Researcher: The target is a maturase from Bacillales, possibly just one domain of it. Its sequence is: MKEKIRFITNPVWSLSMDERIRKLNQYLMGWIGYFALADAKKILQFTEEWIRRRLRLCLWSQWKRVRTGYRELRSLGLSHVHAIETANTRKGAWRTTKTPQIHKALGVAYWQQQGLKSLVQRYSVIRQA

The starting design is a 63-residue minibinder: DLREIIRLLNKSAYAMEDVYDEFEEAKESGELDEETAEKLIDLSEDYIDSFYEMAMIVNEELQ

Where does it sit?

Modeller: Its two helices lie across a site that mixes positive target residues, including R6, R53, R54 and R95, with hydrophobic ones, including P11, V12, W13 and W94. All structures and binding outcomes here are computed, not measured.

Researcher: The first step is Y to K at position 47, in helix 2, where tyrosine makes no lasting target contact. Does that weaken or strengthen the grip?

Modeller: Neither, the predicted grip is essentially unchanged. Lysine also stays clear of the target, which probably explains it. Y47 remains.

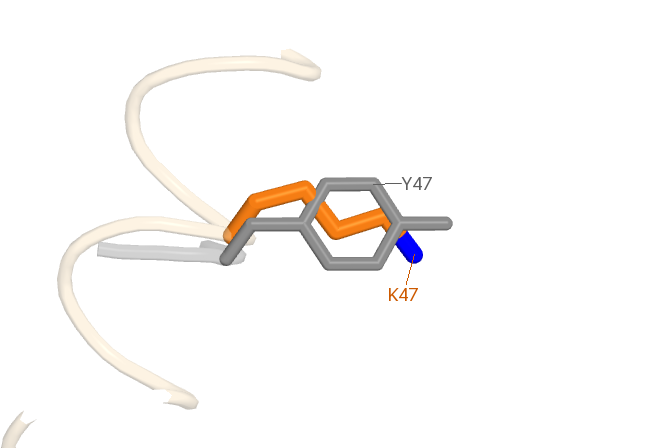
Y to K at position 47, old side chain gray and new orange, with no target residue (otherwise blue) near enough to draw. Throughout, dashed lines are the polar contacts of just the one model drawn; the description keeps to bonds found in a majority of the models.

Researcher: Take I to V at position 6, in helix 1, with N to Y at position 59, in helix 2. The old residues rest on target W13 and V12, respectively. Is this a weaker binder?

Modeller: It is predicted to be stronger, in fact. V6 only grazes target V12, while Y59 lies against both V12 and W13. The ring may cover this hydrophobic patch better, though this step cannot separate the substitutions. Both carry forward.

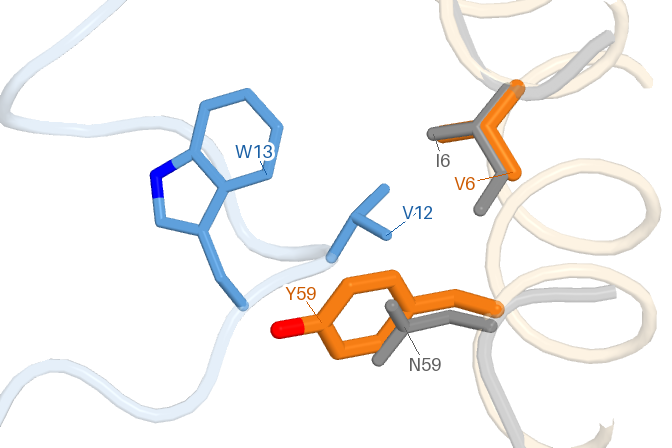
I to V at position 6 and N to Y at position 59, with target V12 and W13.

Researcher: Suppose helix 1 takes D to W at position 18, where aspartate forms salt bridges with target K2 and R6. What happens?

Modeller: Binding is expected to weaken. No reliable bound arrangement emerges, so the new contacts are unknown, but a bulky neutral ring plausibly suits those positive neighbours poorly. D18 stays.

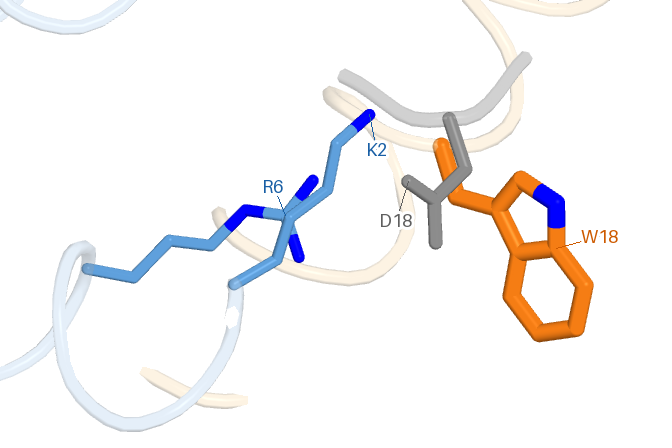
D to W at position 18, with target K2 and R6.

Researcher: Next door, binder E17 forms salt bridges with target R6 and R54 and leans on W94. Can I order E to Q at position 17 without losing binding?

Modeller: No, predicted binding drops sharply, and the binder cannot be placed with confidence. Glutamine is similar in size but neutral, suggesting that the charge matters. E17 is kept.

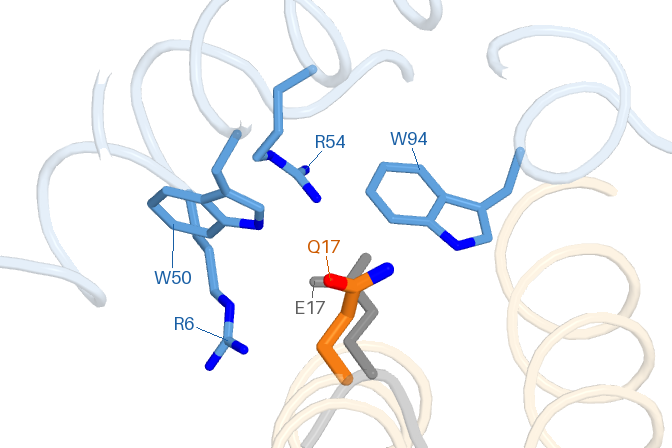
E to Q at position 17, with target R6, W50, R54 and W94.

Researcher: Consider D to P at position 18 with I to M at position 48. The aspartate pairs with target K2 and R6; the isoleucine, in helix 2, sits against target W94. Is binding unchanged?

Modeller: No, computed binding falls steeply, with no dependable pose. Proline removes a charge and may distort helix 1, but methionine could contribute too. Neither is adopted.

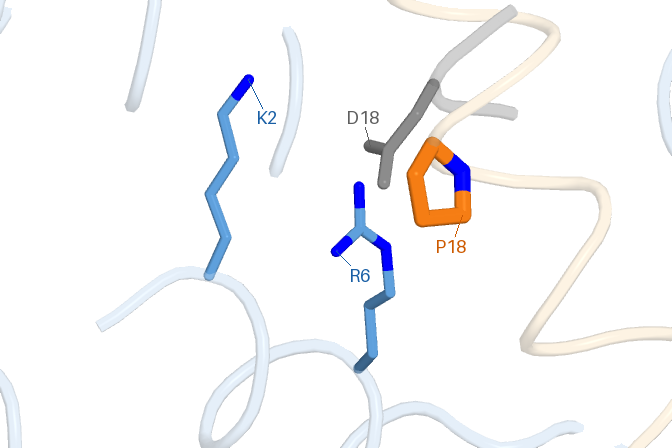
D to P at position 18, with target K2 and R6.

Researcher: In helix 2, E45 forms salt bridges with target R53, R95 and K98 and presses against W94 and R95. Is binding diminished by E to Q at position 45?

Modeller: No, it is predicted to be undiminished. Glutamine keeps the packing without the salt bridges, so they apparently bring little net benefit. The best design so far stands.

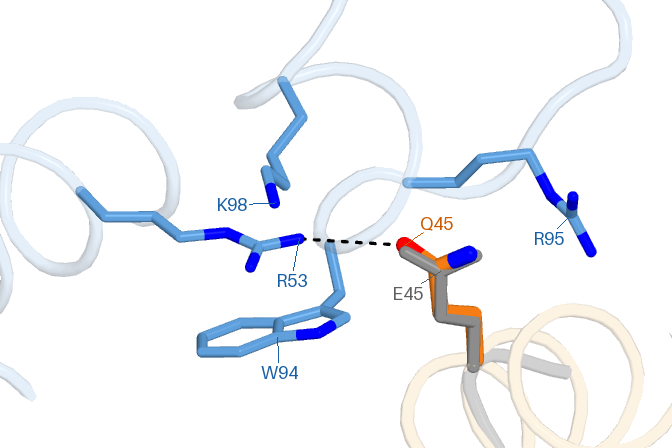
E to Q at position 45, with target R53, W94, R95 and K98.

Researcher: Starting from that same glutamate and its contacts, does E to D at position 45 weaken or strengthen the grip?

Modeller: It greatly strengthens the modelled grip. Aspartate nestles against target G92 and R95 and hydrogen bonds to their backbone, which its shorter reach seems to suit. Other contacts shift too: binder D21 gains a salt bridge to target R53, while binder E17 and D18 lose theirs to R6 and K2, respectively. D45 carries forward.

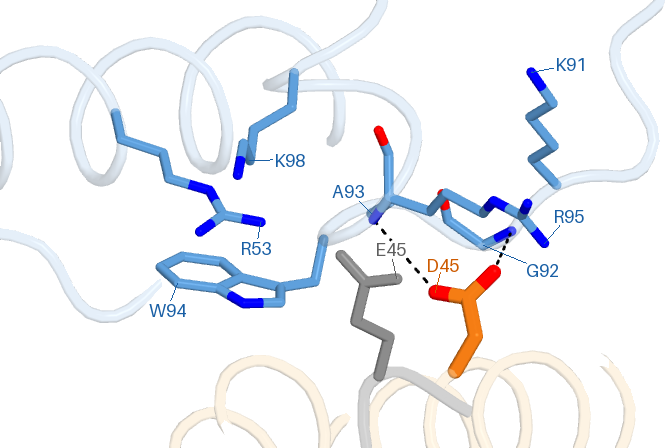
E to D at position 45, with target R53, G92, W94, R95 and K98.

Researcher: In helix 1, Y20 now lies against target W94 and R95. Does Y to Q at position 20 make a weaker binder?

Modeller: Yes, a weaker one is predicted. Glutamine hydrogen bonds to W94, but that probably cannot replace the ring's packing. Binder D21 and E24 also lose salt bridges to target R53 and K98, although others return elsewhere. Y20 stays.

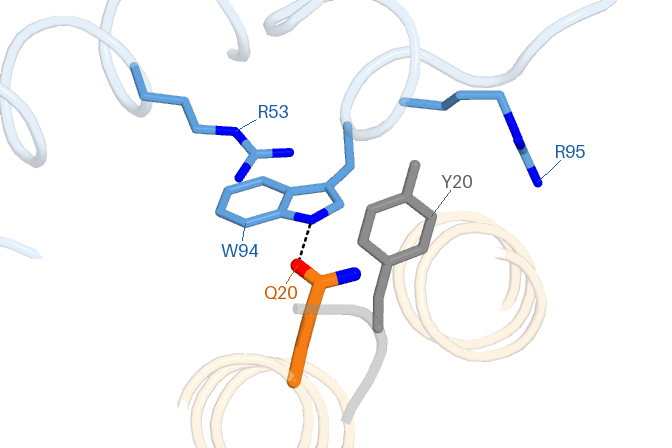
Y to Q at position 20, with target R53, W94 and R95.

Researcher: Suppose helix 2 takes M to R at position 56, where methionine rests on target P11 and V12. What happens to binding?

Modeller: It is expected to improve. Arginine only brushes those residues, and binder A55 loses contact with V12, so the contacts do not explain the gain. R56 joins the best design so far.

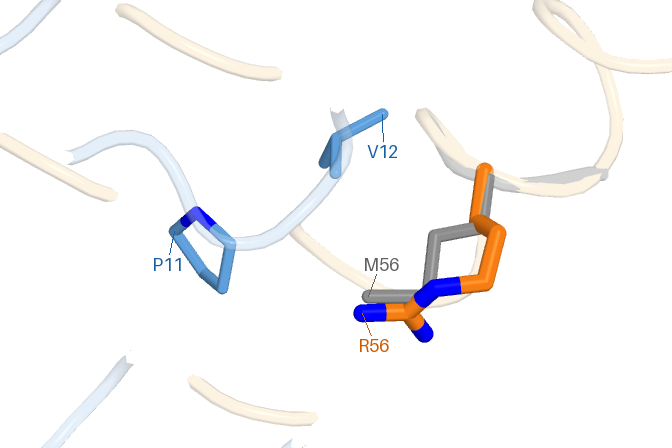
M to R at position 56, with target P11 and V12.

Researcher: E22, in helix 1, has no persistent target contact. Can I order E to M at position 22 without losing binding?

Modeller: Yes, predicted binding holds steady. Despite some shifts around target R95, methionine finds no partner either, so the position seems peripheral. E22 remains.

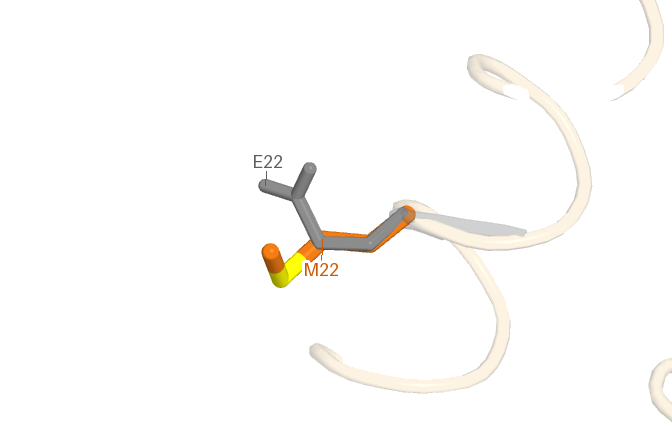
E to M at position 22, with no target residue near enough to draw.

Researcher: Take Y to K at position 14, in helix 1, with D to H at position 45. Tyrosine lies on target R6, hydrogen bonding to its backbone and to target N10; aspartate holds the backbone of target G92 and R95. Is binding unchanged?

Modeller: No, modelled binding goes far down, and no trustworthy pose remains. Both substitutions may break hydrogen bonds, and lysine may repel R6, but their effects cannot be separated. Both are discarded.

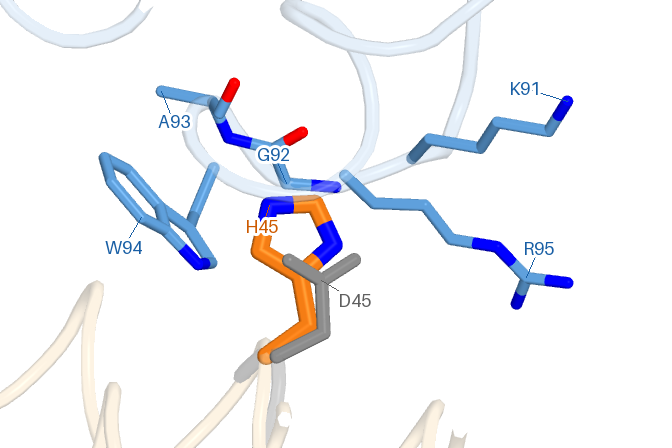
D to H at position 45, overlaid on the earlier design's pose, with target K91, G92, A93, W94 and R95.

Researcher: Binder Y59 covers target V12 and W13. Is binding diminished by Y to L at position 59?

Modeller: No, it is computed to be about the same. Leucine keeps the W13 contact while binder A55 and R56 settle against V12, so an aromatic ring appears unnecessary. Y59 is retained.

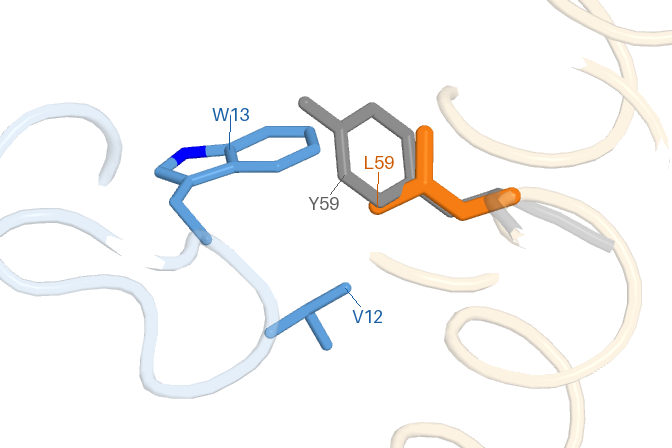
Y to L at position 59, with target V12 and W13.

Researcher: In helix 2, Y52 contacts target P11, V12 and L57 and hydrogen bonds to R54, while binder R56 skims P11 and V12. Does Y to H at position 52, with R to L at position 56, weaken or strengthen the grip?

Modeller: It weakens the predicted grip. Histidine keeps P11 and V12 but loses L57 and R54, and leucine rests on V12. The smaller ring may fall short, though removing arginine could also matter. Neither is kept.

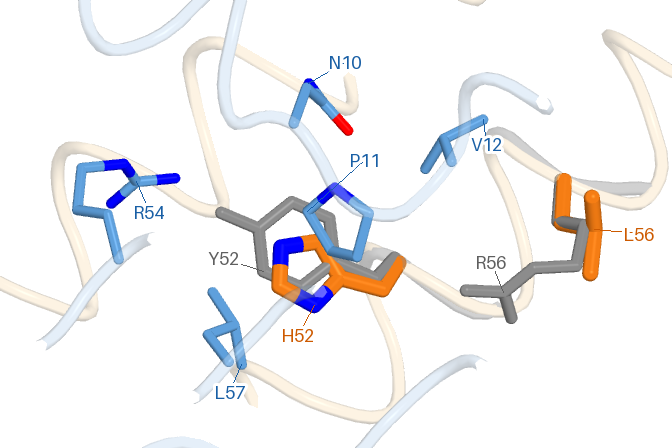
Y to H at position 52 and R to L at position 56, with target N10, P11, V12, R54 and L57.

Researcher: Binder I48 sits against target W94. Does I to R at position 48 make a weaker binder?

Modeller: Yes, far weaker in the prediction. Arginine still touches W94, so the likely cost is burying a positive charge beside an already positive surface. I48 stays.

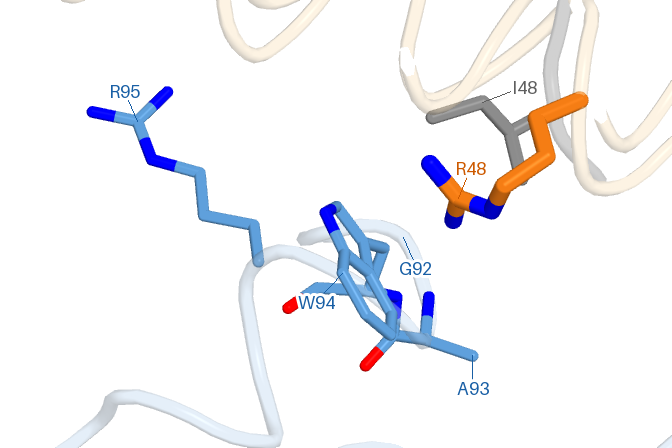
I to R at position 48, with target G92, A93, W94 and R95.

Researcher: Suppose Y to A at position 14 comes with D to G at position 45. Tyrosine engages target R6 and N10, and aspartate target G92 and R95. What happens?

Modeller: Binding is expected to weaken greatly. Alanine touches R6 without the hydrogen bonds, and glycine makes no stable contact. Either loss could be responsible, and neither substitution carries forward.

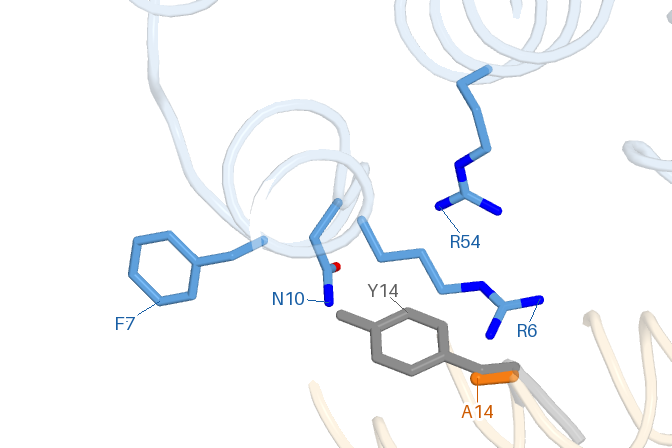
Y to A at position 14, with target R6, F7, N10 and R54.

Researcher: Binder V6 now rests on target W13. Does V to I at position 6 leave binding unchanged?

Modeller: Yes, essentially unchanged in the prediction. Isoleucine meets W13 too, and either seems to serve. That hints that position 59 drove the earlier paired gain, although the design has changed since. V6 remains.

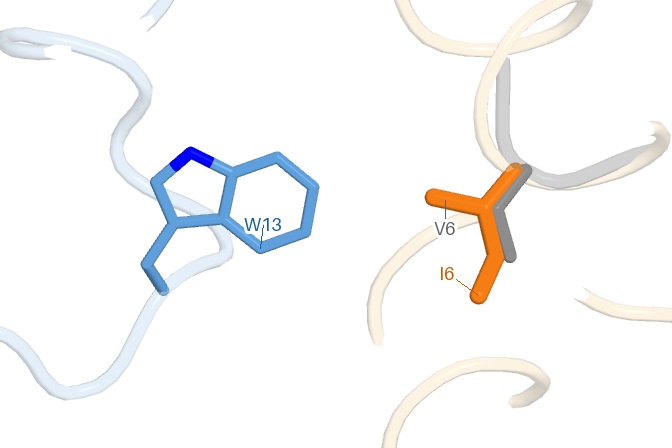
V to I at position 6, with target W13.

Researcher: Which design is best overall?

Modeller: The one carrying V6, D45, R56 and Y59, with a confidently modelled interface and far better predicted binding than the start: DLREIVRLLNKSAYAMEDVYDEFEEAKESGELDEETAEKLIDLSDDYIDSFYEMARIVYEELQ

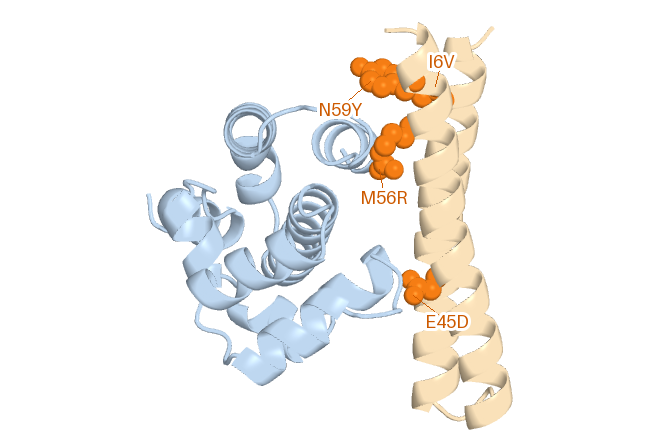
The final complex, target pale blue and binder pale orange, with side chains that differ from the start as orange spheres.

Researcher: What does this target want from a binder?

Modeller: The predictions favor well-placed acids: binder E17 facing target R54, D18 facing R6, and a short aspartate at 45 against the backbone of G92 and R95. Around target W94, they favor hydrophobic isoleucine at binder position 48 and a tyrosine ring at 20. Target W13 accepts valine or isoleucine at binder position 6, and tyrosine or leucine at 59.

Binder Y14 and Y52 combine packing with hydrogen bonds and look worth keeping, though their replacements come only in pairs with other substitutions. Arginine is favored over methionine at 56, for unclear reasons. The predictions argue against neutralizing 17, putting a bulky ring at 18, trading the ring at 20 for an amide, or placing a positive charge at 48.